Scientist: The target is a bacterial protein with an Activator of Hsp90 ATPase homologue 1/2-like C-terminal domain. Its sequence is: MEKTVVHIEAEVNAPLQKVWDDYNSPQAITKWNQASADWYCPSSTVDLRTGGRFQNRMEAKNGSFGFDFEGEYLEVLPLQKIVYRMDDDRKVWINFIEEGDNTRLKIDFEAEDMNPVELQKEGWQAILNSFKNYTENN

The binder is a nanobody, numbered sequentially along its chain, and starts as: EVQLVESGGGVVQPGGSLRLSCAASGFTVRKSIMAWYRQAAGIERELIASIYLRSPPEYVDSVKGRFTISRDNSENTMYLQMNSLRAEDTGLYYCARVSVLILLSPYWGQGTLVTVSS

This is the structural model for those sequences.
Amino acid sequence: MEKTVVHIEAEVNAPLQKVWDDYNSPQAITKWNQASADWYCPSSTVDLRTGGRFQNRMEAKNGSFGFDFEGEYLEVLPLQKIVYRMDDDRKVWINFIEEGDNTRLKIDFEAEDMNPVELQKEGWQAILNSFKNYTENN
Amino acid sequence: EVQLVESGGGVVQPGGSLRLSCAASGFTVRKSIMAWYRQAAGIERELIASIYLRSPPEYVDSVKGRFTISRDNSENTMYLQMNSLRAEDTGLYYCARVSVLILLSPYWGQGTLVTVSS
Repeated sequence: MEKTVVHIEAEVNAPLQKVWDDYNSPQAITKWNQASADWYCPSSTVDLRTGGRFQNRMEAKNGSFGFDFEGEYLEVLPLQKIVYRMDDDRKVWINFIEEGDNTRLKIDFEAEDMNPVELQKEGWQAILNSFKNYTENN
Repeated sequence: EVQLVESGGGVVQPGGSLRLSCAASGFTVRKSIMAWYRQAAGIERELIASIYLRSPPEYVDSVKGRFTISRDNSENTMYLQMNSLRAEDTGLYYCARVSVLILLSPYWGQGTLVTVSS
């Protein structure tokens, strides 16, 4: 079955190096990685290299549930591109594009089958917007 | 259509064992966050065990070492092995598919009753 690929993006009003660093730093990830105020990311580990792995712990603030979001980097081109595969075999392509003093971050992800695609897009875009806000204000 | 059917509940003496099954259809158990919840009389459902992808299964402290969650991906079925049962384990046991999109309620089965009594 072919997987649906969903596109999201943001223009981040920050220099490319800062956007790259904040996107991939565990210390930053634990601050920005949430789709809503109901969730948070208490810990992150990142081995940012082809064949390396990442693991982000995601927890509901009300204590109702938690899980690990993790995967393997398939391609890492510094300041340009990241491709990773989530542990359910869905791929994500991330492109960093310098636009003057700003950075455009383009993300394409393979949708999972269990939830409506539009809800998945909204969730991923909300996380990307959280990242934009963090990077622009810190 | 998503369906979850629990089975394996019953009456057992303290110290006994039961194995619960959750047969799933309409989605793939292997790729889903799957969980067991229990509900004692007058109390809200509580998460007791969960399993997701390659992460180690997770358990609430009161069942660690006594309960084991597992799945058989070829049968699209999740299990809960319950050993060393205690009276406080009495309740309705529900299997659930939990959405990572927190605004969506879990899909629930109808529950299977476990009674631990002398």

Where does it sit?

Colleague: On a target surface with aromatic W39, F65 and F67, nonpolar M114 and L119, and charged residues including R57, D68, E70 and D87. All structures and binding changes here are computational predictions, not observations.

Scientist: In the binder's CDR3, V100 rests against target F67. Assume V100→Y is introduced. Is binding predicted to drop?

Colleague: Yes, it's predicted to drop, so the starting design remains our reference, the best so far. Tyrosine still meets F67, but binder R54 stops packing against target D87. The ring may be too bulky here.

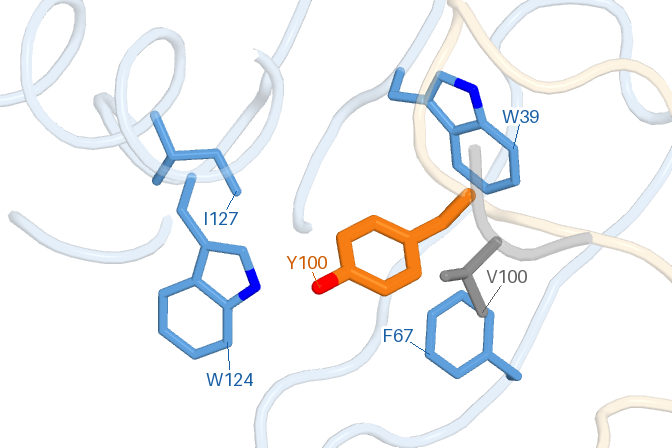
V100→Y near target W39 and F67, with the old side chain gray, the new one orange and target residues blue. The close-ups each come from a single predicted structure, whose polar contacts are dashed; the description keeps to bonds found in a majority of the models.

Scientist: In CDR3, I102 touches target W39, while L103 has no steady partner. Is I102→F with L103→G deleterious?

Colleague: No, the pair is predicted to be advantageous and enters the reference. F102 has no stable contact and G103 only grazes W39, so the contacts don't explain the gain.

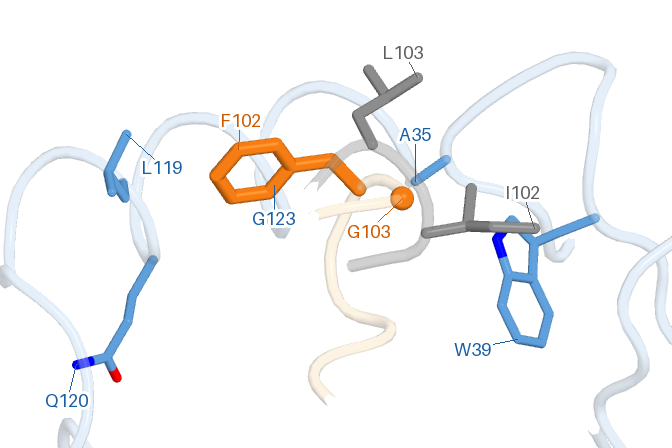
I102→F and L103→G near target W39 and L119, with the old binder overlaid on the new pose.

Scientist: CDR1's F27 lies against target M114, and CDR3's V98 against target F65. Predict the consequence of F27→M with V98→Y.

Colleague: Much weaker predicted engagement, so the reference stands. Both keep their partners, while binder V2 reaches M114 and binder R97 forms a salt bridge with target E112. Those contacts leave the loss unexplained.

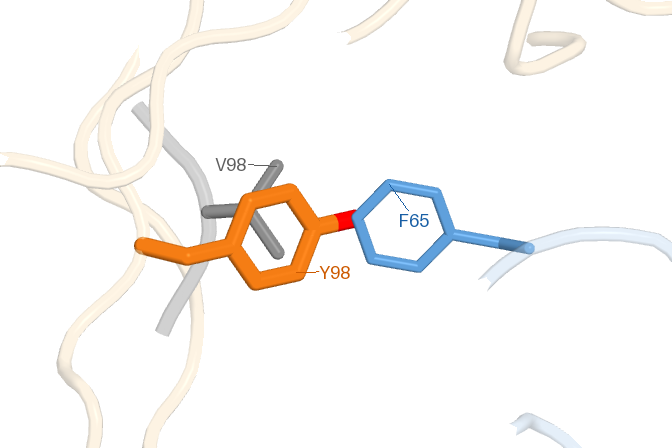
V98→Y beside target F65.

Scientist: CDR2's Y52 packs against target F67, and CDR3's L104 against target L119. Before I order Y52→N with L104→Y, does it hurt binding?

Colleague: Yes, modelled binding suffers, and neither is kept. The binder shifts, with N52 just brushing target D68 and E70, and Y104 skimming target W39 and F65. One salt bridge forms elsewhere and another breaks. Losing two nonpolar contacts may be the cost.

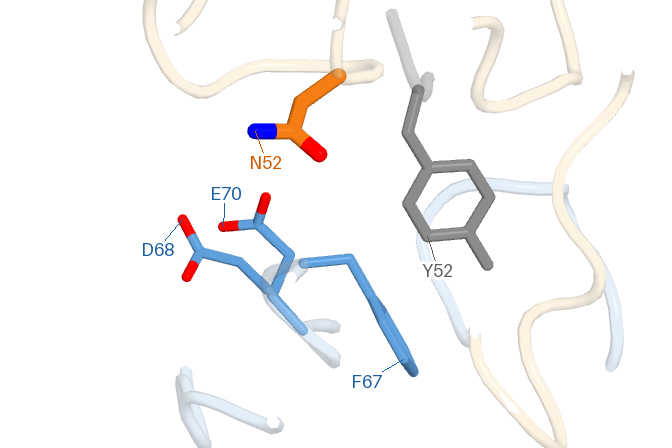
Y52→N near target F67, D68 and E70.

Scientist: CDR1's I33 touches target F65 and F67, and binder V100 now touches target W39 and F67. I33→F with V100→Y would impair recognition. True?

Colleague: True, predicted recognition is severely impaired, so the reference stays. Both rings meet only F67, the pose moves, and binder V98 loses F65. Two larger side chains probably crowd this aromatic patch.

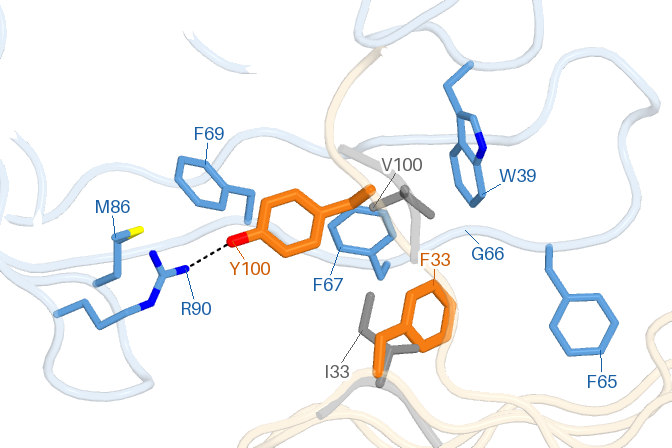
I33→F and V100→Y near target W39, F65 and F67.

Scientist: CDR2's S55 hydrogen-bonds to target E70, and CDR3's L101 contacts target Q120. Suppose this step introduces S55→F and L101→I. Does binding drop?

Colleague: Yes, it's predicted to drop sharply, and both are discarded. No reliable pose emerges. Phenylalanine cannot replace serine's side-chain hydrogen bond, but either change could be responsible.

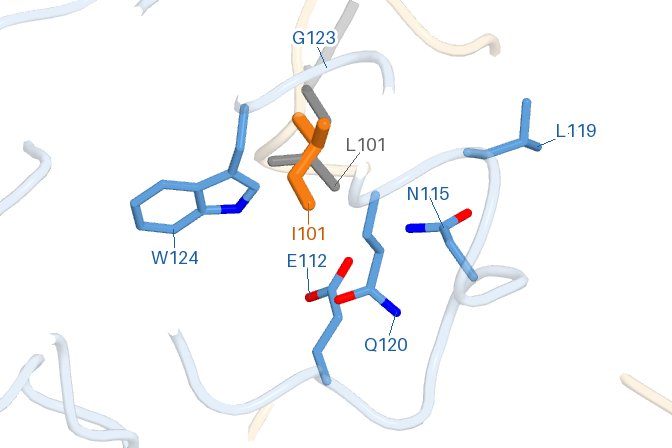
L101→I near target N115, L119 and Q120.

Scientist: Binder L104 leans on target L119. Is L104→P deleterious?

Colleague: No, it's predicted to be highly advantageous and becomes part of the reference. Proline nestles against target W39, A60 and F65. Binder S99 gains a hydrogen bond to target N115, and binder F102 a backbone one to W39. Proline's ring restricts the backbone, which may hold CDR3 in a shape suited to the aromatic patch.

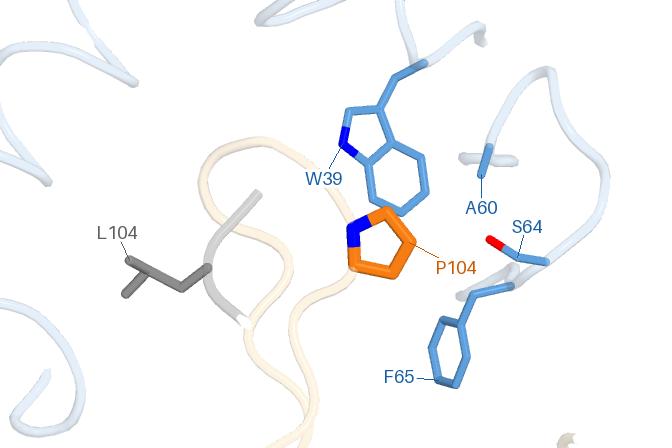
L104→P near target W39, A60 and F65, with the old binder overlaid on the new pose.

Scientist: CDR2's L53 sits against target D87 and D88. CDR3's S99 touches target M114 and hydrogen-bonds to N115. What do you predict for L53→G with S99→D?

Colleague: Stronger engagement is expected, and both join the reference. G53 hardly meets D87, but binder R54 gains a backbone hydrogen bond to it. D99 keeps the N115 bond despite nearing negatively charged target E112. Removing a greasy side chain from an acidic patch may help, though neither change is isolated.

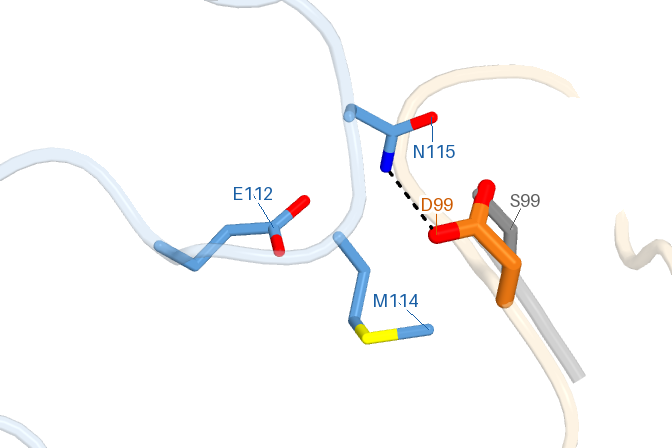
S99→D near target E112, M114 and N115.

Scientist: CDR2's E58 forms a salt bridge with target R57, near target D68. Binder D99 bonds to target N115, near E112. Before I order E58→Q with D99→S, does it hurt?

Colleague: Yes, predicted binding suffers badly, so both acids stay. Q58 hydrogen-bonds to R57 and S99 to N115, while binder F102 loses its bond to target W39. The salt bridge may matter more than relieving like-charge repulsion, but position 99 could contribute.

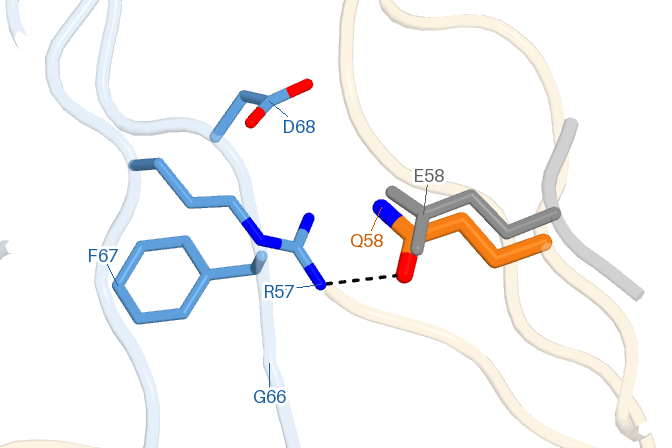
E58→Q near target R57 and D68.

Scientist: Binder V100 contacts target W39 and F67, with a backbone hydrogen bond to W39. V100→F would impair recognition. True?

Colleague: True, computed recognition is far poorer, and valine stays. Phenylalanine retains those contacts and adds target F69. New hydrogen bonds appear elsewhere, but binder R54 and S55 lose theirs to target D87 and D68. As with tyrosine, extra bulk may disturb how CDR2 sits.

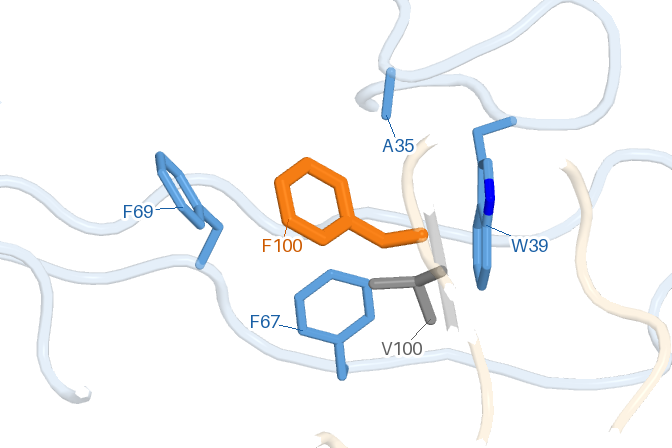
V100→F near target W39, F67 and F69.

Scientist: Assume E58→F replaces the binder's salt bridge partner for target R57. Is binding predicted to drop?

Colleague: Yes, a steep drop is predicted, so the reference holds. The binder cannot be placed with confidence. Like glutamine, phenylalanine lacks the negative charge that R57 seems to favor.

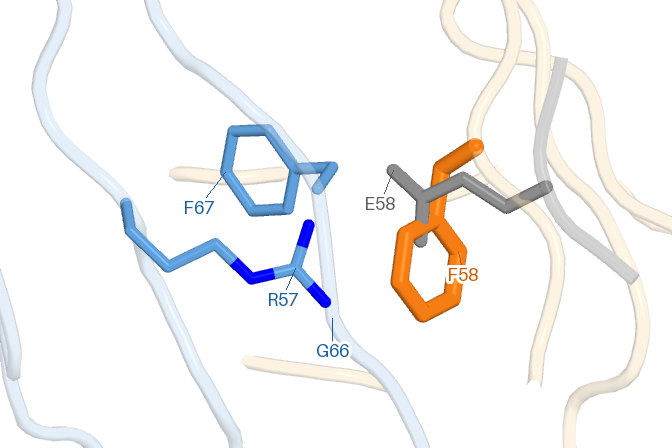
E58→F near target R57, G66 and F67.

Scientist: Binder G103 makes a backbone hydrogen bond to target D38, and P104 fits against target W39, A60 and F65. Is G103→S with P104→S deleterious?

Colleague: Yes, strongly deleterious in the prediction, and neither is retained. S103 touches W39, S104 finds no lasting partner, and binder F102 loses its W39 bond. Serine at 104 plausibly offers too little packing and too much flexibility, though the pair doesn't separate the causes.

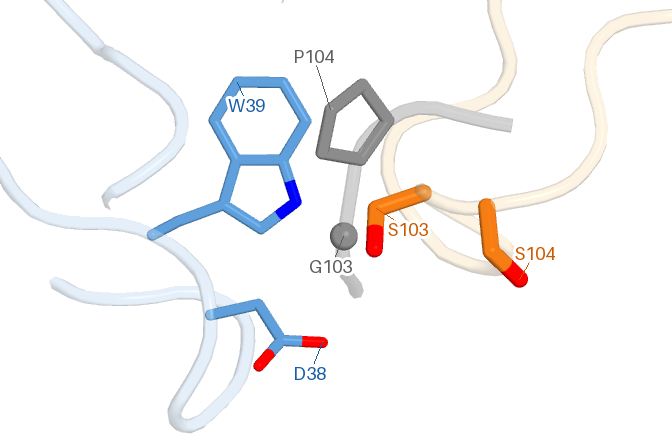
G103→S and P104→S near target D38 and W39, with the old binder overlaid on the new pose.

Scientist: CDR3's R97 lies against target M114. Predict the consequence of R97→I.

Colleague: Far weaker engagement is expected, so arginine stays. There is no trustworthy pose to explain it. Perhaps the shorter, branched isoleucine cannot reach M114 or support the loop.

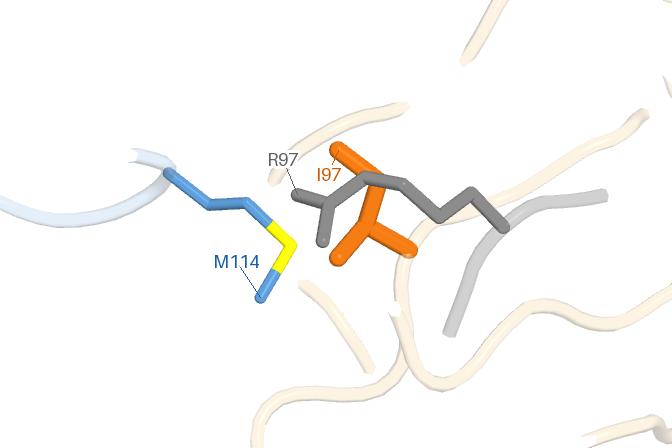
R97→I beside target M114.

Scientist: Binder G103 has that backbone bond to target D38. Before G103→M goes on the order sheet, does it hurt?

Colleague: No, it's predicted to be essentially neutral, and the reference keeps glycine. Methionine preserves the bond and adds packing against D38, suggesting that the backbone matters more here than side-chain size.

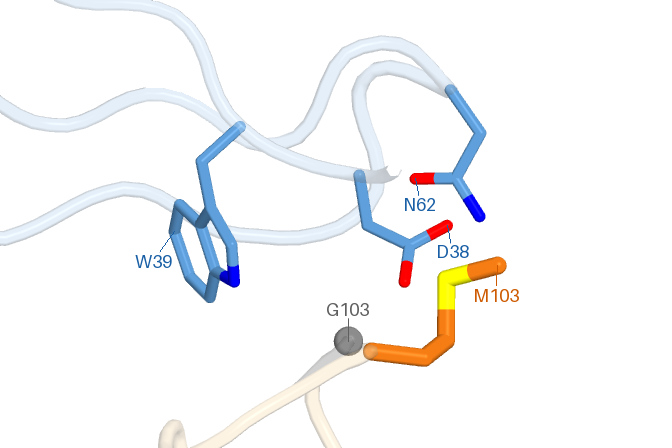
G103→M near target D38, W39 and N62.

Scientist: Take the same binder G103, bonded to target D38, and P104, against target W39, A60 and F65. G103→T with P104→L would impair recognition. True?

Colleague: True, modelled recognition is greatly impaired, so both are dropped. T103 has no steady contact, L104 keeps W39 and A60 but misses F65, and binder F102 again loses its W39 bond. Losing proline or adding branched threonine may reshape the loop.

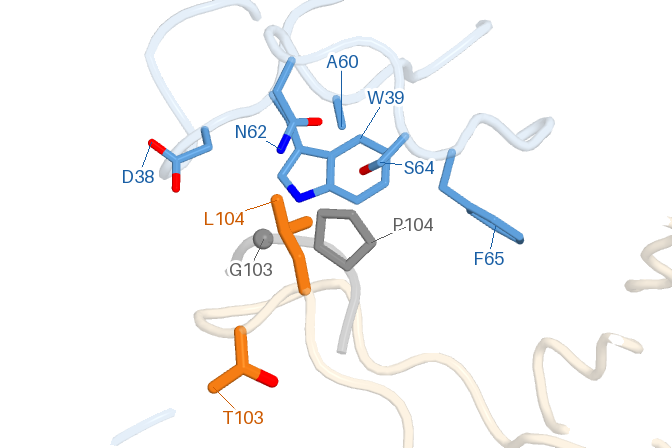
G103→T and P104→L near target D38, W39, A60 and F65.

Scientist: Binder S55 now hydrogen-bonds to target D68 and E70, and binder D99 to target N115. Assume S55→K and D99→H. Does binding drop?

Colleague: Yes, it's predicted to fall a long way, leaving the reference unchanged. No dependable pose results. Lysine might seem suited to two acids, but may be too long for serine's place, and histidine's share is unknown.

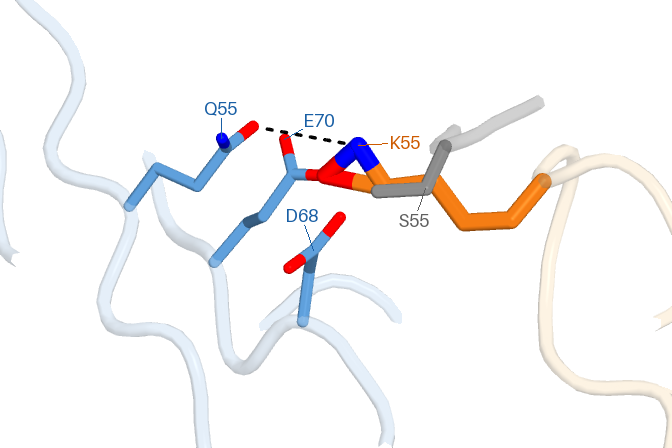
S55→K near target Q55, D68 and E70.

Scientist: Which design is best overall?

Colleague: The one carrying L53→G, S99→D, I102→F, L103→G and L104→P. It is predicted to bind far better than the start, with a confidently modelled interface. Its sequence is: EVQLVESGGGVVQPGGSLRLSCAASGFTVRKSIMAWYRQAAGIERELIASIYGRSPPEYVDSVKGRFTISRDNSENTMYLQMNSLRAEDTGLYYCARVDVLFGPSPYWGQGTLVTVSS

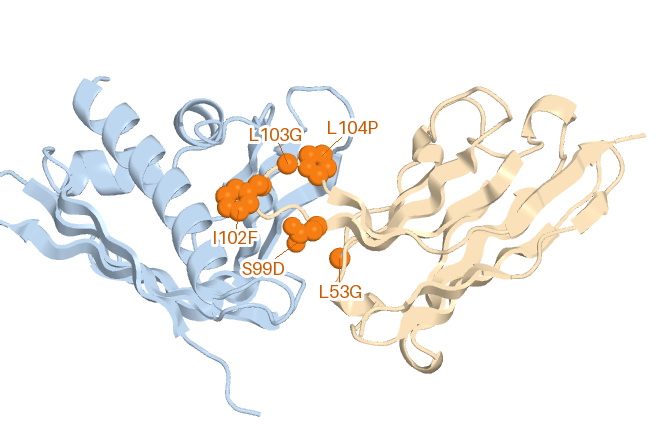
The whole final complex, with the target pale blue, the binder pale orange and side chains that differ from the start as orange spheres.

Scientist: So what does this target want from a binder?

Colleague: The predictions favor a close nonpolar fit over target W39, F65 and F67, supplied mainly by binder I33, Y52, V98, V100 and P104. Proline at 104 and compact valine at 100 have the clearest support, from steps with a single change. Binder L101 and F102 cover target L119, while R97 meets target M114 and fares far better than isoleucine.

They also favor backbone hydrogen bonds from CDR3 to target D38 and W39, an acid at binder 58 facing target R57, and probably a small hydrogen-bonding residue at binder 55. Glycine at 53 and aspartate at 99 are supported as a pair, and 103 accepts glycine or methionine.

On these predictions, avoid aromatic rings at binder 100, removing the charge at 58, or replacing P104. Larger residues at 33, 55 and 98 also look risky, though that evidence comes only from paired changes.